Student: What stands out on this target, the S23 ribosomal protein from Gammaproteobacteria, is a large tryptophan on a helix. I want to know what a 65-residue minibinder should place around it.
Target sequence: MREQQGIEAEKMHKQVAVEFECAEVWIRATQLSTDIYLELIDCQDFDFWDQITQIGHAIASSIAEGRARTAFNDCADHLVSARKACRELLRQIETGQKIEHIEPSIGDQWISETRQITAMLTALVTALLTARNNALQPA
Starting binder sequence: MSRRERRRAELRRRKARTERFVARLRAIYERQPDLLANDPEFAETTRSNLARVQEAIDELDALLR

The two are predicted to dock like this:
């Protein structure tokens, strides 16, 4: 039985899949951040605009930082930070709808995308922690 | 300060904010060189996003002339 070779091949396959999914979630987060920025470029509430665009940037930046890490815990920590920023973004979008800075239908689209990104980040964190636990169990 | 001067000051602030956003986006992009080299969809999405924000800067410049 080639247990060591099979375990290393599975770890390598999972690491490649996680890097690919990080790229996909990064693309979507960057697109969302850009869409929010451009839609609200004329917003008269400069503090709201600055806050929501910084949160959008933080999502994309945290994903990029996590992707650059080689340690499972470091990568997962950055993706958890990105997920936290997604939750803050949801709150800011809902506030923007309520105070009429964000058109309701556009805000609903952004909420849906943010929730999908959150789900992708949750799956990636779970995959990273599973891969870490497998790496700690050699047989 | 005139109404025109207030409008121009607002446009300059929006331009400065837009320029900071481009710088932040480029910094994120520059930390992903393997995706640029090996993933055409990533490279095109990044180029498209930067072009859209630059277009907003160009529009603000036109209004400030």
């Amino acid at each position: 039985m080639r247990e060591q070779q099979g375990i290393e091949a599975e770890k390598m396959h999972k690491q490649v899949a996680v890097e690919f999914e990080c790229a996909e979630v990064w693309i979507r987060a960057t697109q969302l951040s850009t869409d929010i920025y451009l839609e609200l470029i004329d917003c008269q509430d400069f503090d709201f605009w600055d806050q929501i665009t910084q949160i959008g940037h933080a999502i994309a930046s945290s994903i990029a930082e996590g992707r650059a890490r080689t340690a499972f815990n470091d990568c997962a920590d950055h993706l958890v930070s990105a997920r936290k920023a997604c939750r803050e973004l949801l709150r800011q979008i809902e506030t923007g709808q309520k105070i009429e800075h964000i058109e309701p239908s556009i805000g609903d689209q952004w909420i849906s995308e943010t929730r999908q990104i959150t789900a992708m980040l949750t799956a990636l964190v779970t995959a990273l922690l599973t891969a870490r636990n497998n790496a700690l169990q050699p047989a | 300060m005139s109404r025109r001067e207030r409008r121009r000051a607002e446009l300059r602030r929006r331009k400065a904010r837009t320029e900071r956003f481009v710088a932040r986006l480029r910094a994120i992009y520059e930390r992903q060189p393997d995706l640029l080299a090996n993933d055409p969809e990533f490279a095109e999405t990044t180029r498209s996003n930067l072009a859209r924000v630059q277009e907003a800067i160009d529009e603000l410049d036109a209004l400030l002339r």
The tryptophan I mean is the target's W26. How will we judge each change?

Tutor: Nothing here was measured in a lab: both the structures and the verdicts are computed, each verdict coming from how a structure prediction model rates the interface. W26 shares its surface with greasy neighbors such as A23 and I27, and with charged ones such as E19 and E65. The starting binder has no reliably predicted placement on that surface, so early contacts can't be read.

Student: The first design carries one mutation, R31Q, at the end of the binder's helix 1. It swaps a positive charge for a neutral polar group. Does that matter?

Tutor: It ranks about level with the start, so the start remains the best design so far. Neither version is placed with confidence, so no contact explains the tie.

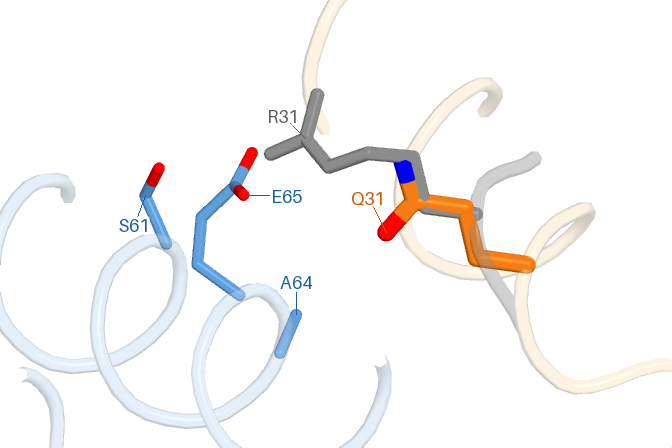
Close-up of R31Q near the target's S61, A64 and E65, with the old side chain gray, the new one orange and the target's residues blue. Throughout, dashed lines are the polar contacts of just the one model drawn; the description keeps to bonds found in a majority of the models.

Student: Next come E10K, R13K and F21P together, all in helix 1 of the starting binder. What happens?

Tutor: The trio ranks lower, and the start is kept. Proline fits poorly inside a helix, so F21P may be the main problem, but the three mutations aren't separated and the pose is still uncertain.

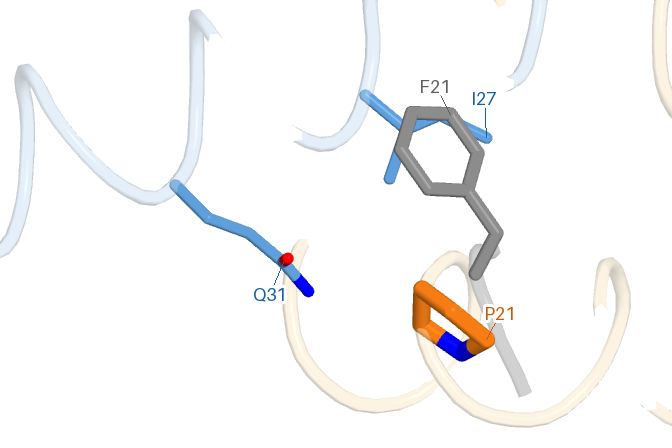
Close-up of F21P near the target's I27 and Q31, with the old binder laid onto the new pose.

Student: What about L35W in helix 2, which trades a mid-sized greasy side chain for a big aromatic one?

Tutor: It is predicted to be harmless, no better and no worse than the start, which stays in place. Without a dependable pose, we can't say what either side chain touches.

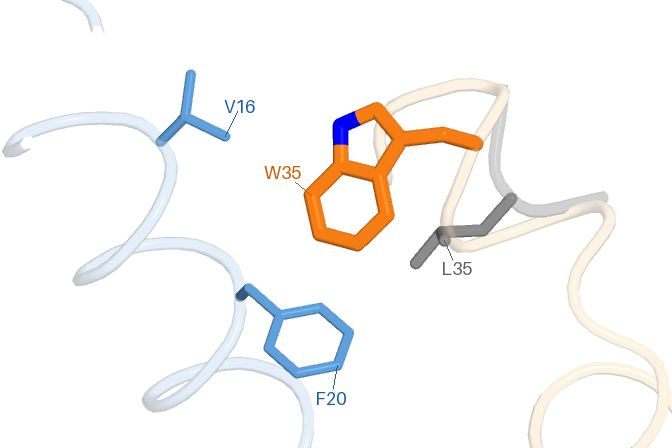
Close-up of L35W near the target's V16 and F20, with the old binder laid onto the new pose.

Student: Then R14K in helix 1 is paired with L35G in helix 2. One keeps its charge, while the other loses its whole side chain.

Tutor: Again there is little to choose between this design and the start, which we keep. That doesn't prove position 35 unimportant: with the binder's placement unsettled, a useful contact could go unseen.

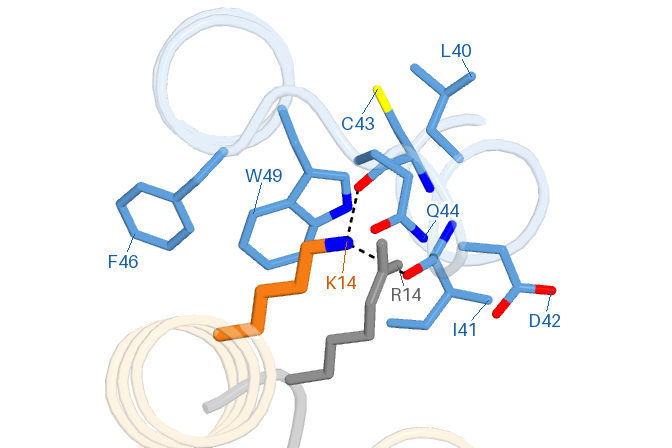
Close-up of R14K near the target's L40, I41, D42, C43, Q44, F46 and W49.

Student: Now Q32M, in the loop after helix 1, and F42M, in helix 3, go into the starting binder. Could two methionines do anything?

Tutor: This design ranks higher and becomes the best design so far, so both mutations are carried forward. The interface can now be read: M32 rests against the target's W26 and A64, and M42 against A23, W26 and I27. Methionine is greasy and flexible, which probably suits this surface, though the pair was tested only together.

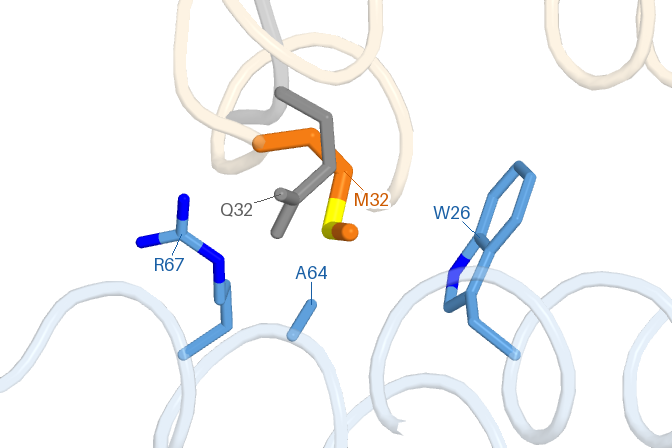
Close-up of Q32M near the target's W26, A64 and R67.

Student: On that background, F21T in helix 1 comes with L36A in helix 2. Is a smaller side chain tolerated at each place?

Tutor: No, the pair is predicted to be very harmful, and the two-methionine design is kept. F21 had been nestled against the target's T34 and Y37, whereas L36 had no steady target contact. Threonine offers much less greasy surface, which likely hurts, but the confident pose vanishes and L36A may contribute.

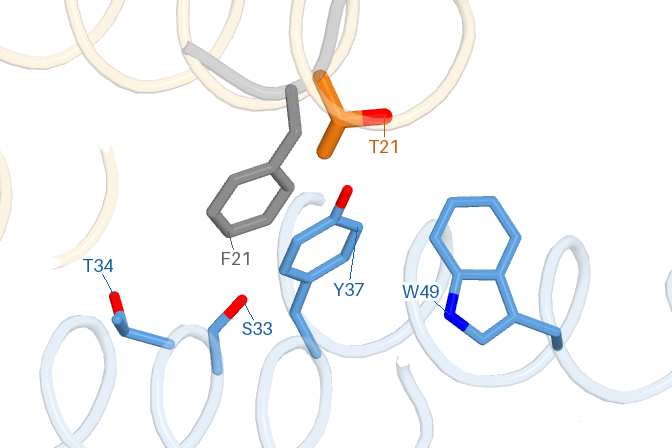
Close-up of F21T near the target's S33, T34, Y37 and W49, with the variant laid onto the earlier design's pose.

Student: Try R17D and F21Y, both in helix 1, with D39L in the loop after helix 2. At least F21Y keeps the ring.

Tutor: This design ranks lower, so the best design so far doesn't change. R17 had lain along the target's F46 and W49, and F21 against T34 and Y37; D39 had no steady contact. Aspartate is shorter than arginine and reverses its charge, a plausible cause, but the new pose is unreliable and the three changes are entangled.

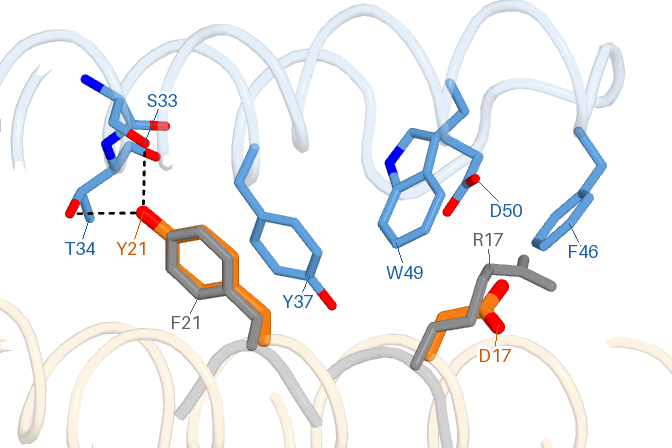
Close-up of R17D and F21Y near the target's S33, T34, Y37, F46, W49 and D50.

Student: I28L in helix 1 just trades one greasy side chain for another of the same size. Can it matter?

Tutor: It ranks far higher, and as a lone mutation it earns the credit. L28 joins the two methionines in the best design so far. I28 touched the target's W26, H57 and A60; L28 touches H57, A60 and S61. Nearby, R14 swaps a salt bridge with D42 for a hydrogen bond to the backbone of C43, and both R13 and R14 now lie against F46. The different branching may fit better, but these contacts don't fully explain so large a gain.

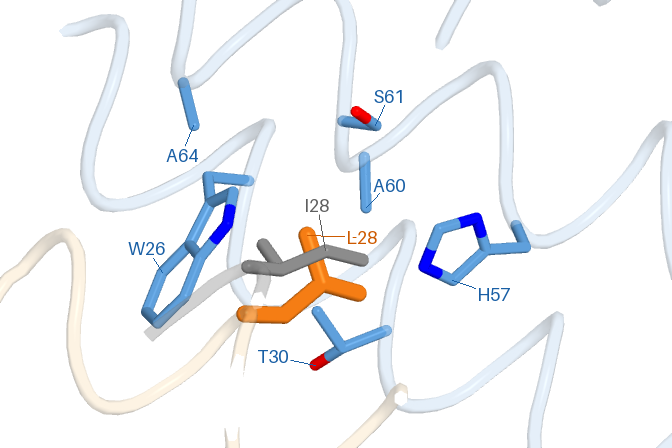
Close-up of I28L near the target's W26, T30, H57, A60, S61 and A64.

Student: Next are R17F in helix 1, L35R in helix 2 and A56V in helix 3. F17 might enjoy the aromatic company.

Tutor: The combination ranks far lower, and the design with L28 stands. F17 does touch the target's Y37 and W49, plus D50 and T53, but loses F46. L35 had covered A23 and R67; R35 meets F20 instead. V56 presses on I41, where A56 made only slight contact with L38 and I41. Placing a positive R35 in a spot that bordered the target's own R67 is one likely cost, though the mutations can't be judged separately.

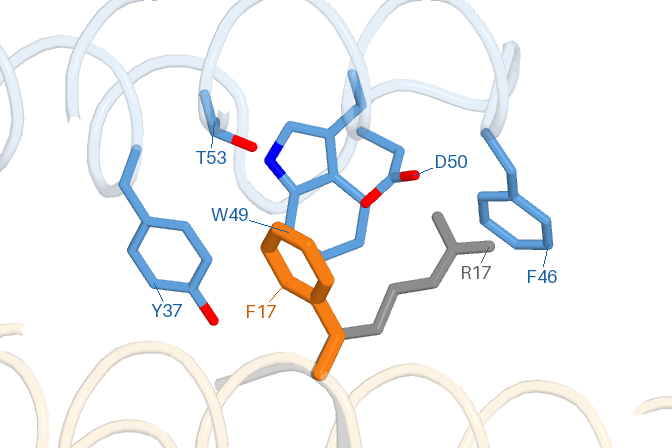
Close-up of R17F near the target's Y37, F46, W49, D50 and T53.

Student: How about R14W in helix 1, L36I in helix 2 and N49S in helix 3?

Tutor: They are expected to reduce affinity greatly, so none is kept. R14 had made hydrogen bonds to the backbone of the target's I41 and C43 and lain against D42, F46 and W49. N49 had hydrogen-bonded to Q31 and touched T34, while L36 only grazed W26. Tryptophan can't replace arginine's charge near D42, a probable part of the loss, but no confident pose remains to show more.

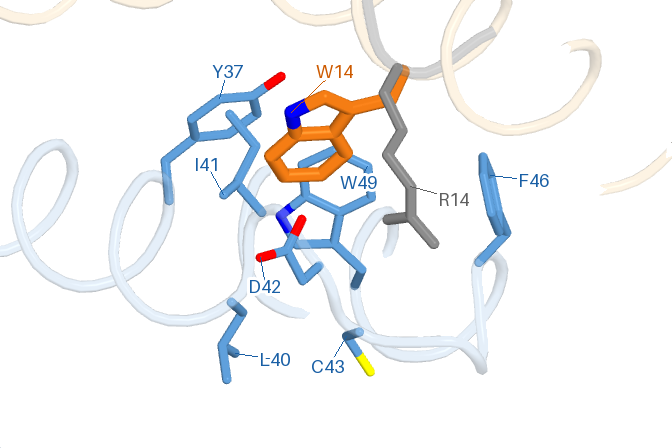
Close-up of R14W near the target's Y37, L40, I41, D42, C43, F46 and W49, with the variant laid onto the earlier design's pose.

Student: Then L28I and R31I in helix 1 come with N49L in helix 3. R31 seemed replaceable at the start.

Tutor: Here the set ranks far lower, and the best design so far is unchanged. With the binder now placed, R31 forms a salt bridge with the target's E65 and covers A64; isoleucine can't keep that charge pairing. L28 and N49 also had contacts to lose, so the blame may be shared. The new pose is too uncertain to tell.

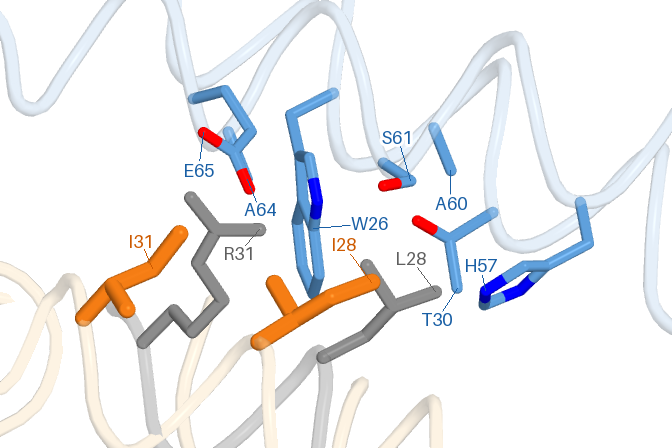
Close-up of L28I and R31I near the target's W26, T30, H57, A60, S61, A64 and E65.

Student: L25M in helix 1 and A56E in helix 3 look gentler. Are they?

Tutor: They still rank lower, and neither is adopted. M25 keeps a light touch on the target's T34 but loses T30. E56 reaches L38 and I41 more fully than A56 did, yet a charged group against greasy residues is a doubtful bargain. R14 regains its salt bridge with D42 but gives up its hydrogen bonds to the backbone of I41 and C43.

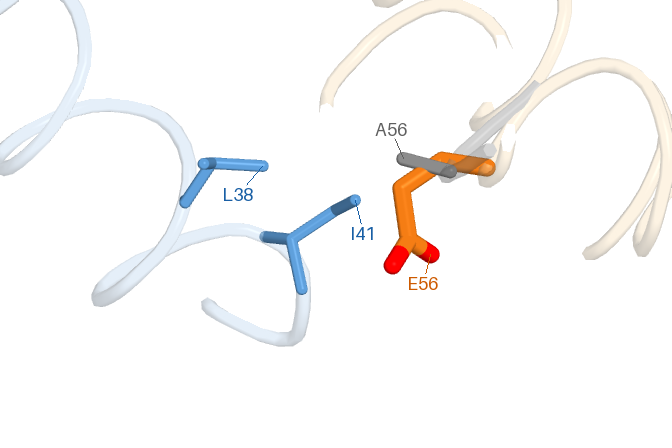
Close-up of A56E near the target's L38 and I41.

Student: A56E returns, this time with D34L in helix 2. What does losing D34 do?

Tutor: This pair is predicted to be severely harmful, leaving the best design so far as it was. D34 had a salt bridge with the target's R67, despite sitting near the like-charged E19. Leucine can't form that bridge, which probably matters, but A56E came along and the pose is lost.

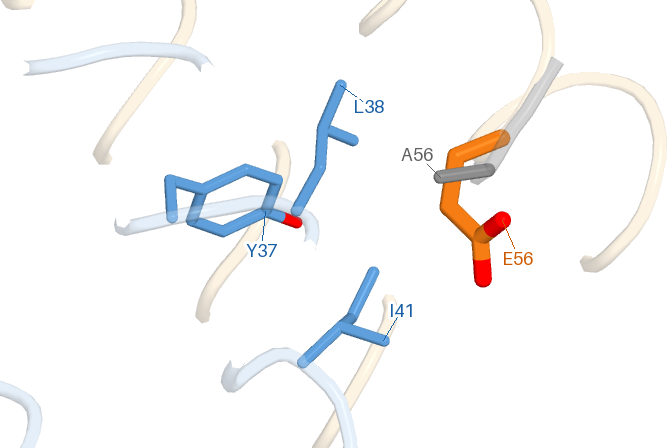
Close-up of A56E near the target's Y37, L38 and I41.

Student: Now R24A in helix 1 and L60Y in helix 3: one side chain shrinks, the other grows.

Tutor: The design ranks lower, so both are dropped. R24 had lain over the target's H57, and A24 scarcely reaches it. Y60 makes fuller contact with I41 than L60 did, but F21 loses T53. The short alanine leaves less surface covered, a likely cost, though the two mutations aren't isolated.

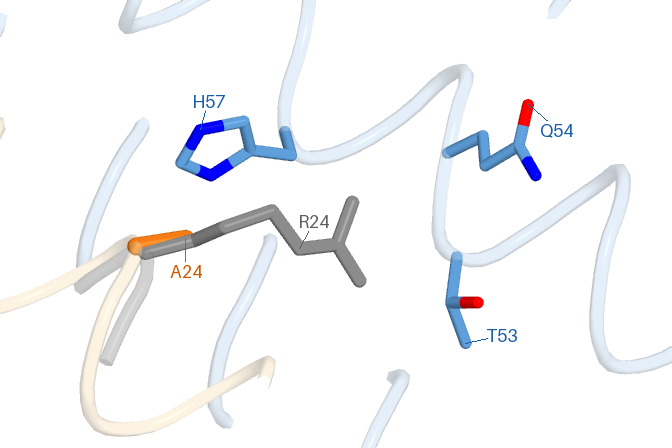
Close-up of R24A near the target's T53, Q54 and H57.

Student: R17K in helix 1 keeps the charge. Its partners are L35E and L36F in helix 2.

Tutor: Even so, the trio ranks far lower and isn't carried forward. K17 gains a salt bridge with the target's D50 but gives up F46. E35 has no steady contact, where L35 had covered A23 and R67. F36 meets E19, F20 and A23, and L28 loses H57 and S61. Swapping greasy L35 for a charged side chain probably hurts, but the test is shared.

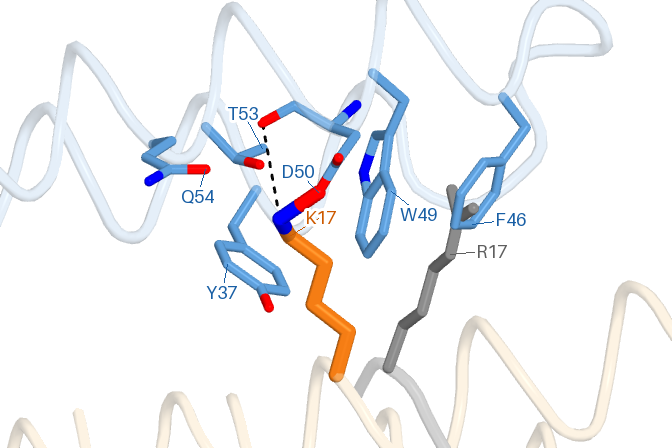
Close-up of R17K near the target's Y37, F46, W49, D50, T53 and Q54.

Student: What of R13I in helix 1 with T45I and S48R in helix 3?

Tutor: Together they are expected to enhance affinity, and all three join the best design so far. T45 had touched the target's I27; I45 covers both I27 and Q31, and its larger greasy surface is a plausible help. I13 gives up F46, and R48, like S48, has no steady contact. Elsewhere, R14 regains its salt bridge with D42 and Y29 hydrogen-bonds to T30. No single mutation can claim the gain.

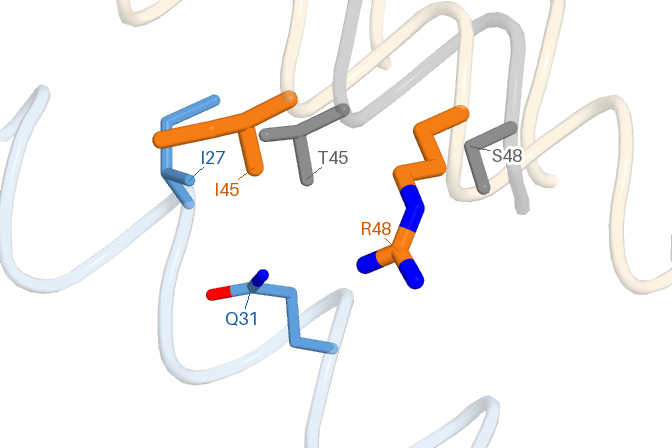
Close-up of T45I and S48R near the target's I27 and Q31.

Student: So where does that leave us?

Tutor: That last design is the overall best. It carries R13I, I28L, Q32M, F42M, T45I and S48R, and it ranks far higher than the start, with a confidently predicted interface.
Final binder sequence: MSRRERRRAELRIRKARTERFVARLRALYERMPDLLANDPEMAEITRRNLARVQEAIDELDALLR

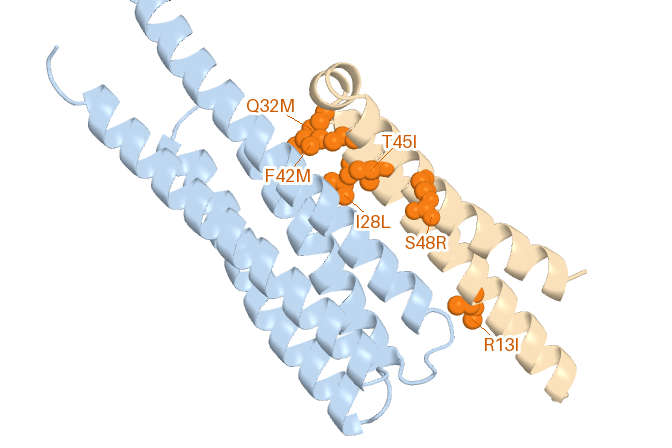
The whole final complex, with the target pale blue, the binder pale orange and the side chains that differ from the start shown as orange spheres.

Student: What does this target want from a binder, then?

Tutor: The predictions favor a greasy center with charges matched around it. M32, L35, M42 and I45 cover the stretch from the target's A23 through W26 and I27 to Q31, along with A64 and R67, so flexible or branched greasy side chains suit those positions. Leucine is the clearest choice at 28, beside H57 and A60, because it was tested alone. F21 belongs against T34 and Y37; proline, threonine and tyrosine there all appeared in lower-ranked designs, though always with partners.

Around that center, the binder's arginines and aspartate answer opposite charges: R14 with D42, R31 with E65, R52 with D35, and D34 with R67. R17 lies along F46 and W49, and N49 hydrogen-bonds to T30 and T34.

Avoid charge at 35, and be wary of replacing R17 or N49, or of enlarging A56: every such attempt on a confidently placed binder ranked lower, but never as a lone mutation. Whether any of these designs truly binds is still unknown.